Q: Which surface of the bacterial aminoacrylate peracid reductase RutC does this nanobody cover?

Target: MARPVRVGNLVEVSGTAAADEQGNILGGDDYYEQTKAALRIIGEGLGQLGAFLEHVVRTRVYLRDPGRWEDAGRAHGEVFGQIRPANTIVGVAGFVDPRILVEVEATAVVEES

Starting nanobody: QVQLQESGGGLVQAGGSLRLSCAASGSIFDILHMGWYRQAPGKQRELVAAITSRGTTYYANSVKGRFTISRDNAANTVYLQMNSLKPEDTAVYYCNVFARPRGEPFDTYWGQGTQVTVSS

The predicted pose of the binder on its target:
């Protein structure tokens, strides 16, 4: 679930998995689909605070299996290919829920209005 | 690619209402968010309202309770219902979307703007 925090122009989104409000995993056992779903969930969280995916300047993609980086990277590139935030993809020992393959965190910077 | 067509602007007396529409057309695979910005003369463009594909909405404080954003995903169209209009709402209103054309990454697209003028 996306948990955004905003301080001034800075919006931070904590690590977000492809999980709905009931805890169901979106995208099945698929790194591309789970990454795509997580990014959509991040976009929803940002939207609550008047920020959007094109305001993202930094992403970190955490993978259960870093060998699947190309699948996660493809999903990331579909969203951010023009935005081009600073990005890190890294393998992790695991997640709280063993069904989760990918978590993504994001930082956005918005213009003052 | 993606073209945006705004409509519904015009001249209205204070207290009146207007409804803006913006239709996105072209070879569109997906639209994540749609929204409205406005720019008064000599001022910077500011976010007025936005709505995500799942219906999460945002409103600037200056318009909360007076403006309502909605979208028709099947028609790729976003609406801004503007009630209780004030002279300070006078601006050019721009439609904005974050959309993925077929075969391309998501990018930001802007309409050409529609003038809203609120007389006192």
């Amino acid at each position: 679930m996306a948990r955004p925090v905003r301080v001034g122009n800075l919006v931070e989104v904590s690590g977000t998995a492809a999980a709905d409000e009931q805890g169901n995993i979106l995208g099945g056992d698929d790194y591309y689909e789970q990454t795509k779903a997580a990014l959509r969930i991040i976009g929803e969280g940002l939207g609550q605070l008047g920020a959007f995916l094109e305001h993202v300047v930094r992403t970190r993609v955490y993978l259960r299996d870093p060998g699947r980086w190309e699948d996660a990277g493809r999903a990331h590139g579909e969203v951010f290919g023009q935005i081009r935030p600073a990005n890190t993809i890294v393998g992790v020992a695991g997640f709280v829920d063993p069904r989760i393959l990918v978590e993504v965190e994001a930082t956005a910077v918005v213009e003052e209005s | 690619q993606v073209q945006l067509q705004e409509s519904g602007g015009g001249l209205v007396q204070a207290g009146g209402s207007l409804r803006l529409s913006c239709a996105a057309s072209g070879s569109i695979f997906d639209i994540l968010h749609m929204g409205w910005y406005r720019q008064a003369p000599g001022k910077q463009r500011e976010l007025v309202a936005a709505i995500t594909s799942r219906g999460t909405t945002y409103y600037a404080n200056s318009v909360k309770g007076r403006f309502t954003i909605s979208r028709d995903n099947a028609a790729n169209t976003v609406y801004l219902q503007m009630n209780s209009l004030k002279p300070e709402d006078t601006a050019v209103y721009y439609c904005n979307v974050f959309a993925r054309p077929r075969g391309e990454p998501f990018d930001t697209y802007w309409g050409q703007g529609t003038q809203v003028t609120v007389s006192s």

A: A largely helical patch: R40 through E54, including loop residues G50 and F52, and E78 through I83. Numbering is sequential along each chain, not by an antibody scheme. All structures and outcomes here are model predictions, untested by experiment.

Q: Each candidate is compared with the template, the best design so far. What happens with Y58D and F98Y?

A: The binder's Y58, in CDR2, rests on target L49 and G50, and F98, in CDR3, on L53, E54 and I83. The predicted effect is strongly negative, with no reliable pose. Both mutations add polarity at partly hydrophobic contacts, so either could be responsible.

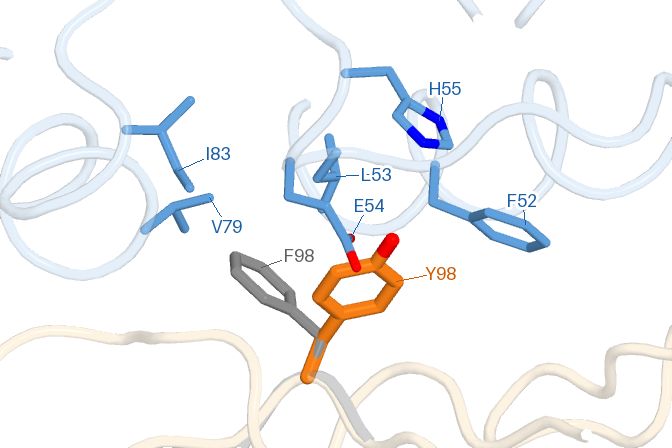
F98Y on the template's pose near target L53, E54 and I83, with the old side chain gray, the new orange and target residues blue. Here and below, any dashes link polar atoms that lie close in one sampled model; the text follows the consensus of the predictions, so the two can differ.

Q: What about R100Y in CDR3?

A: R100 lies against target E78 and forms a salt bridge with it. The predicted effect is large and negative. No convincing complex emerges, probably because tyrosine cannot complement the glutamate's charge.

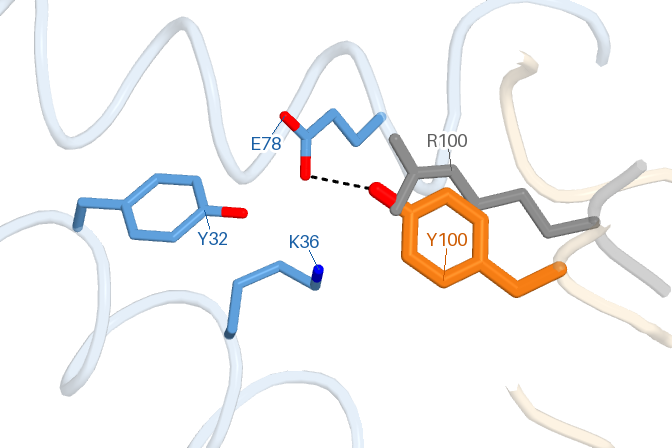
R100Y with target Y32, K36 and E78.

Q: And Y58T with R100V?

A: These replace the ring on target L49 and G50 and the partner of E78. The predicted effect is again strongly negative, and the pose is uncertain. Lost reach or lost charge could explain it.

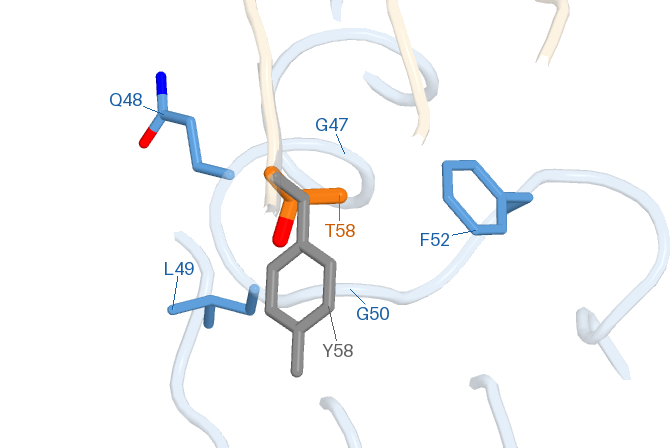
Y58T on the template's pose, near target L49 and G50.

Q: How do R54K and N96A fare together?

A: R54, in CDR2, leans on target E44 and hydrogen-bonds to it through the backbone; N96 only grazes E54. The pair has a strongly negative predicted effect and no dependable pose. The contacts do not explain this, since lysine keeps both charge and backbone.

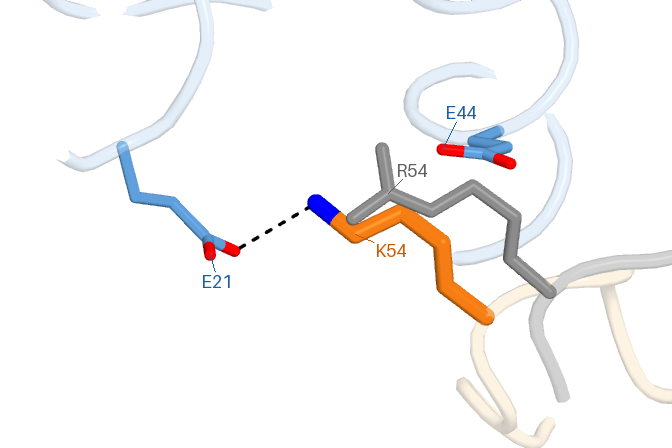
R54K with target E21 and E44.

Q: What does D107N do?

A: D107, in CDR3, sits against target Q82. The predicted effect is positive, and this becomes the template. N107 keeps the same contact, so the gain may come from removing a negative charge near an acidic surface.

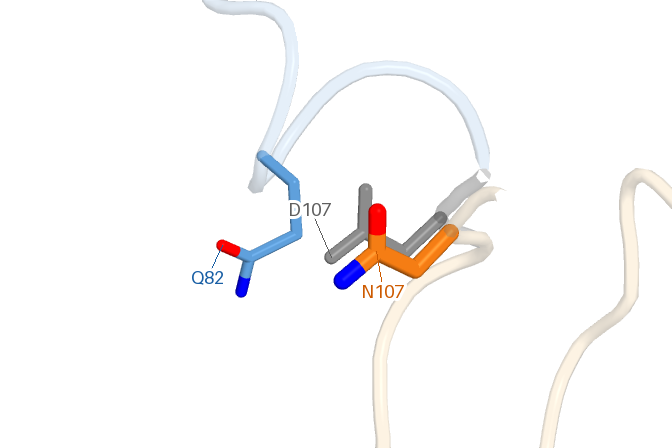
D107N beside target Q82.

Q: What about T108S next door?

A: T108 hydrogen-bonds to target E54. The predicted effect is strongly negative. Serine keeps that bond and also packs against E54, so the contacts give no explanation; threonine's branching may help steady the loop.

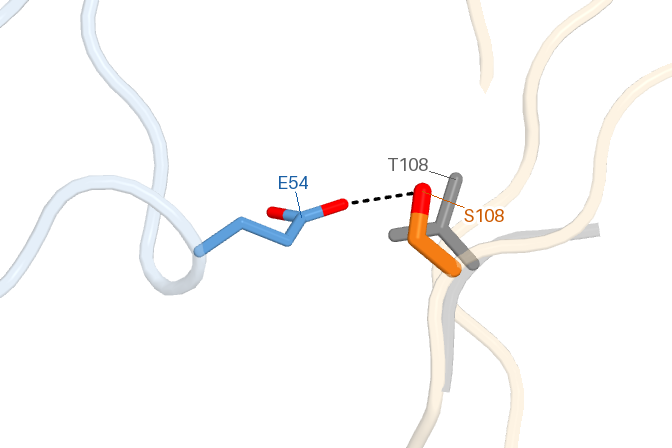
T108S beside target E54.

Q: What does R100Y do now that N107 is present?

A: It again removes the salt bridge to target E78, and the predicted effect remains strongly negative. No trustworthy pose appears, suggesting that the charge still matters.

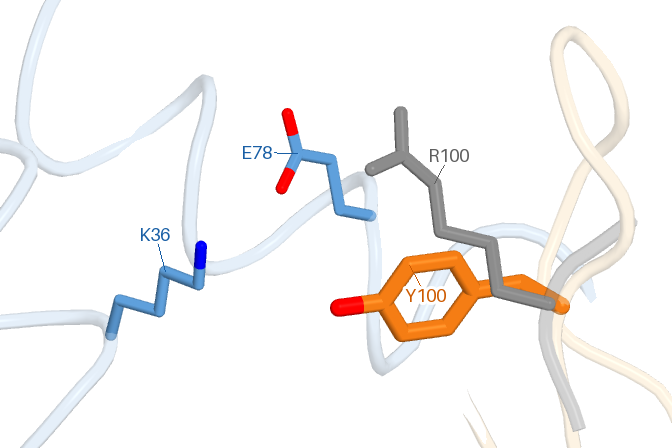
R100Y on the template's pose, near target K36 and E78.

Q: And F98M?

A: F98 lies against target L53, E54 and I83. Methionine has a large negative predicted effect, leaving the binder without a settled placement. Hydrophobicity alone seems insufficient; the site probably favors a rigid, flat ring.

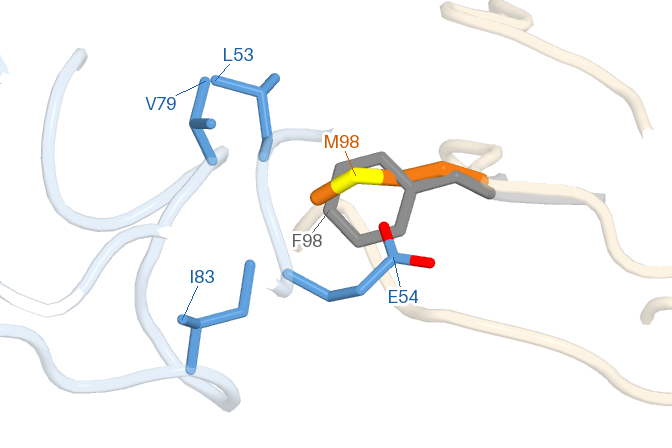
F98M among target L53, E54, V79 and I83.

Q: How does R100K compare?

A: It swaps the arginine paired with target E78 for another cation. The predicted effect is neutral, so the template stays. K100 touches E78 without a salt bridge, and binder P105 loses contact with G81 and Q82. A long, positive side chain may matter more than the bridge itself.

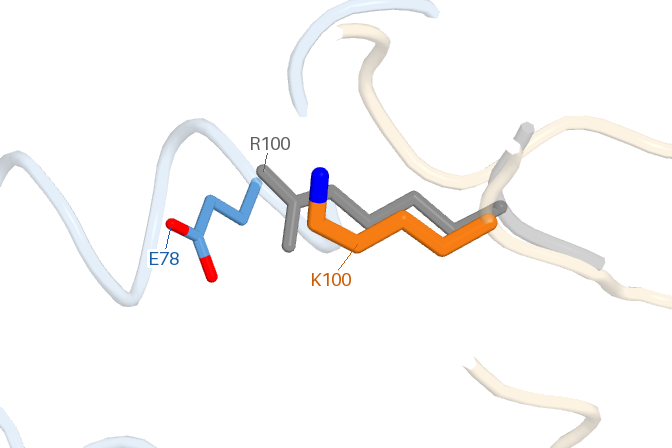
R100K beside target E78.

Q: What about T56H in CDR2?

A: T56 hydrogen-bonds to target E44 and rests on Q48. The predicted effect is negative. Histidine keeps these contacts and adds a hydrogen bond to Q48, so they do not account for the decline, though its bulk may fit less comfortably.

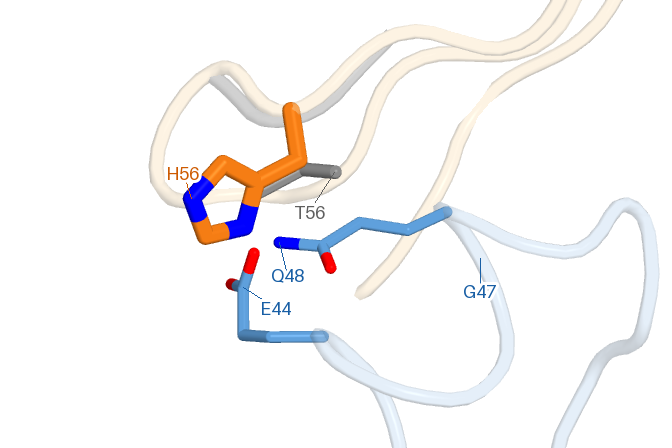
T56H with target E44, G47 and Q48.

Q: And R54G?

A: R54 meets target E44 with both side chain and backbone. Here the predicted effect is positive, and G54 joins N107 in the template. The backbone hydrogen bond survives, while the packing on E44 and binder P105's contact with Q82 disappear. The arginine appears dispensable, though why removing it helps is unclear.

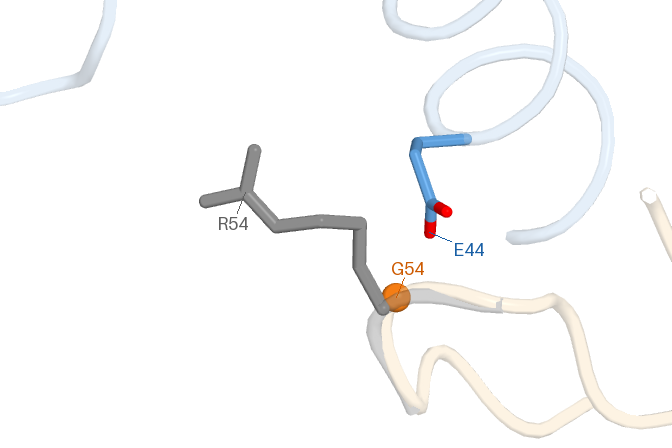
R54G beside target E44.

Q: What comes of L32Y with T108S?

A: L32, in CDR1, packs against target R40, and T108 bonds to E54. Together they have a negative predicted effect. Y32 reaches L53 as well as R40, S108 keeps its bond, and P105 regains Q82. T108S was unfavorable alone, so tyrosine need not be the cause.

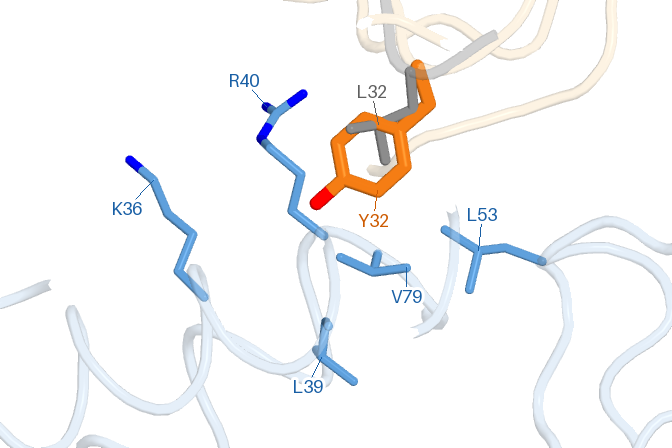
L32Y near target R40 and L53.

Q: How about G54P and Y58H?

A: G54 makes the backbone bond to target E44, and Y58 covers L49 and G50. The predicted effect is strongly negative, with no reliable pose. Proline has no backbone NH to donate and histidine offers a smaller ring; either might be costly.

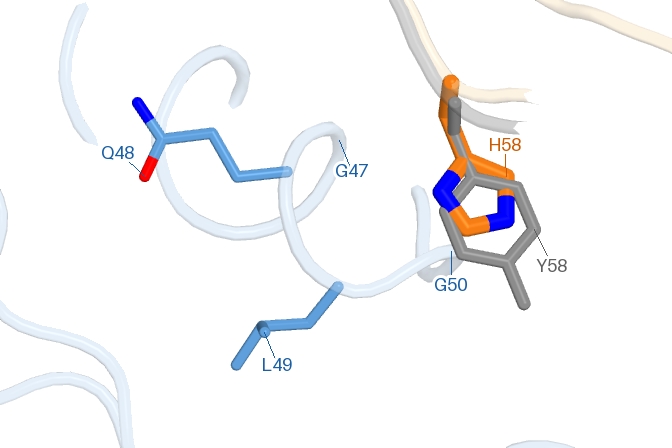
Y58H near target Q48, L49 and G50.

Q: And H33P with T57I?

A: H33, in CDR1, packs against target F52 and hydrogen-bonds to E54, while T57 just brushes G47. A large negative effect is predicted, and the placement becomes uncertain. Losing histidine's contacts is a plausible cause, but T57I may contribute.

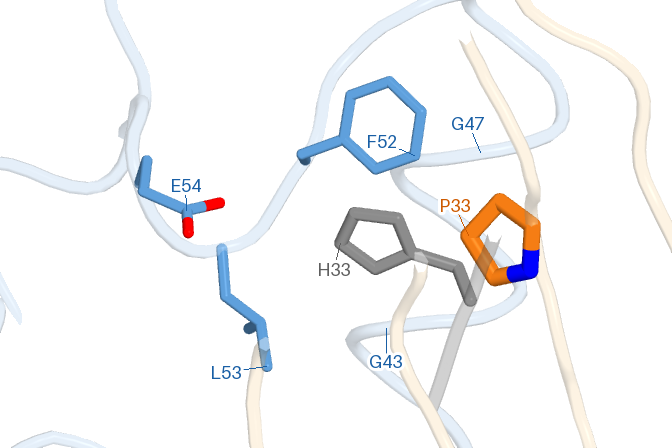
H33P near target F52, L53 and E54.

Q: What happens with R100S and T108N?

A: The original residues engage target E78 and E54, respectively. The predicted effect is strongly negative, without a credible pose. Both contacts with these glutamates may suffer, and their shares cannot be separated.

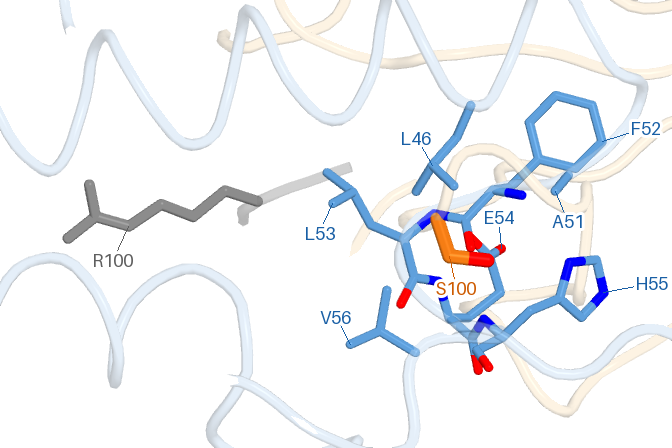
R100S on the template's pose, with target F52, L53 and E54 drawn.

Q: What about T52V and F98H?

A: T52, in CDR2, touches and hydrogen-bonds to target E44; F98 contacts L53, E54 and I83. The predicted effect is large and negative. V52 packs on E44 and F52 without that bond, and H98 scarcely reaches its neighbors. Binder T56 gains a backbone bond to E44, while S53 loses its bond to R40. Weaker packing at 98 would fit the F98M result, but neither mutation is isolated.

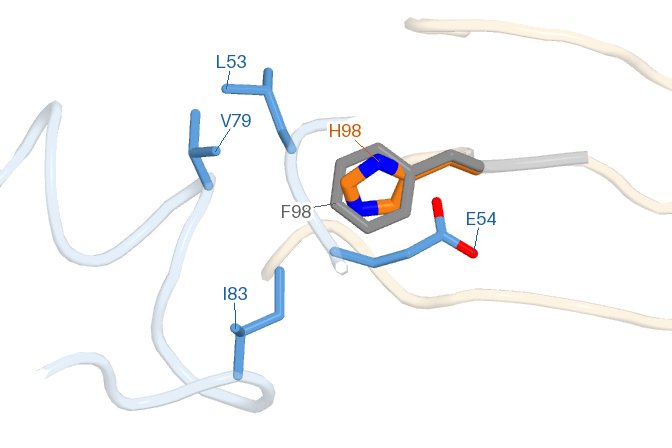
F98H among target L53, E54, V79 and I83.

Q: And G54L?

A: G54 touches target E44 through its backbone bond. The predicted effect is neutral, and glycine stays. Leucine preserves the bond and adds packing on R40 and E44, suggesting that side-chain contact here contributes little.

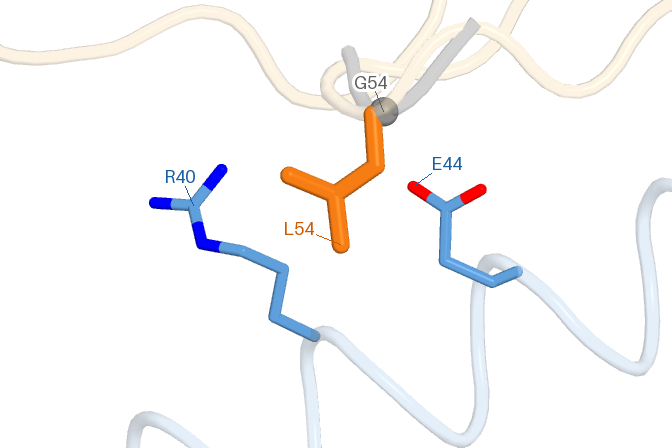
G54L with target R40 and E44.

Q: How do T52G and R102P fare?

A: T52 packs against and bonds to target E44, whereas R102, in CDR3, has no lasting target contact. The predicted effect is positive, and both enter the template. G52 hardly touches E44, but binder S53 and T56 gain backbone bonds to it, and P105 regains Q82. P102 still makes no steady contact. Glycine may let CDR2 settle around E44, or proline may stiffen CDR3; neither earns the credit alone.

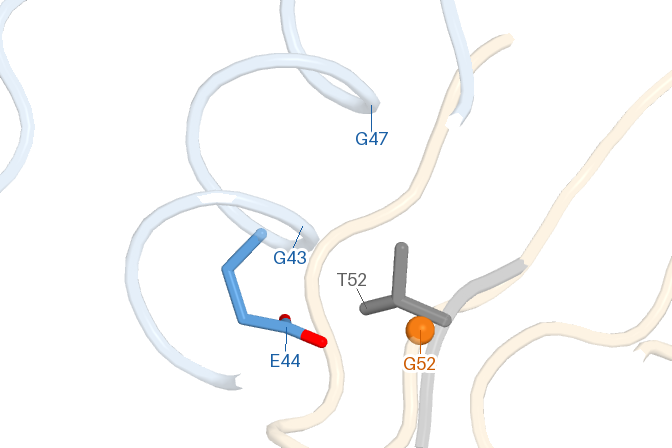
T52G near target G43, E44 and G47.

Q: What about G54P with Y58K?

A: G54 bonds to target E44, and Y58 lies over L49 and G50. The predicted effect is strongly negative, with no dependable pose. Losing the backbone NH, the aromatic ring or both could be responsible.

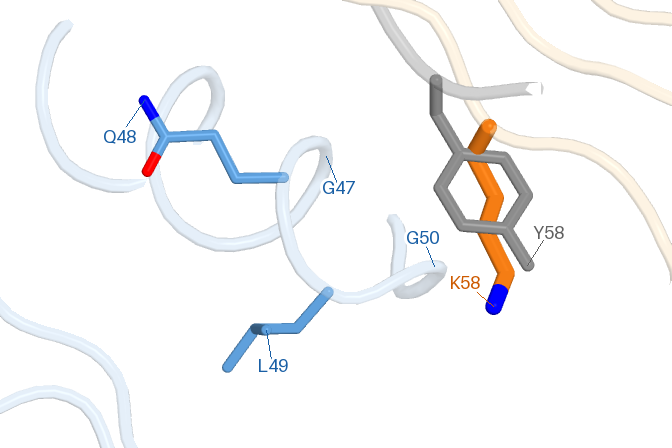
Y58K near target Q48, L49 and G50.

Q: Which design is best overall?

A: The one carrying T52G, R54G, R102P and D107N. It is predicted to be far better than the start, with a confidently modelled interface.

Final nanobody: QVQLQESGGGLVQAGGSLRLSCAASGSIFDILHMGWYRQAPGKQRELVAAIGSGGTTYYANSVKGRFTISRDNAANTVYLQMNSLKPEDTAVYYCNVFARPPGEPFNTYWGQGTQVTVSS

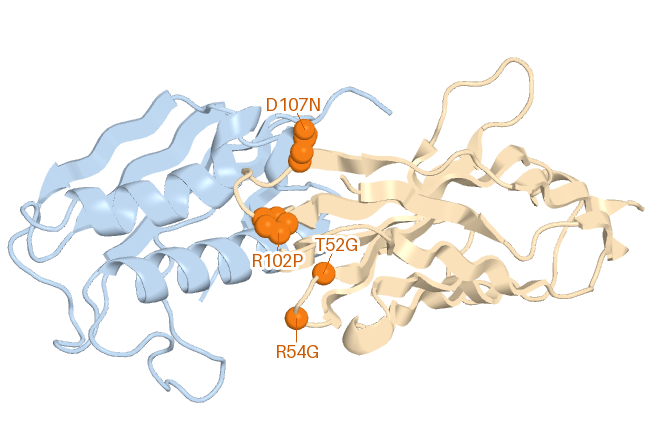
The final complex, with the target pale blue, the binder pale orange and changed side chains as orange spheres.

Q: What does this target want from a binder?

A: The predictions favor polar partners for its glutamates. Target E44 takes backbone hydrogen bonds from binder S53, G54 and T56, plus threonine's hydroxyl. E54 takes hydrogen bonds from H33 and T108. E78 favors arginine or lysine at 100 and pairs with the backbone of F106.

Around these, the predictions favor phenylalanine at 98 against target L53 and I83, and neutral asparagine over aspartate at 107 beside Q82. Binder D30 and L32 meet target R40, and L47 and A50 cover F52, though their individual importance is unresolved.

They disfavor tyrosine at 100, methionine at 98, histidine at 56 and serine at 108. Replacing Y58 or placing proline at 33 or 54 also looks risky, although those mutations appear only in pairs. Added contacts alone do not ensure a better prediction.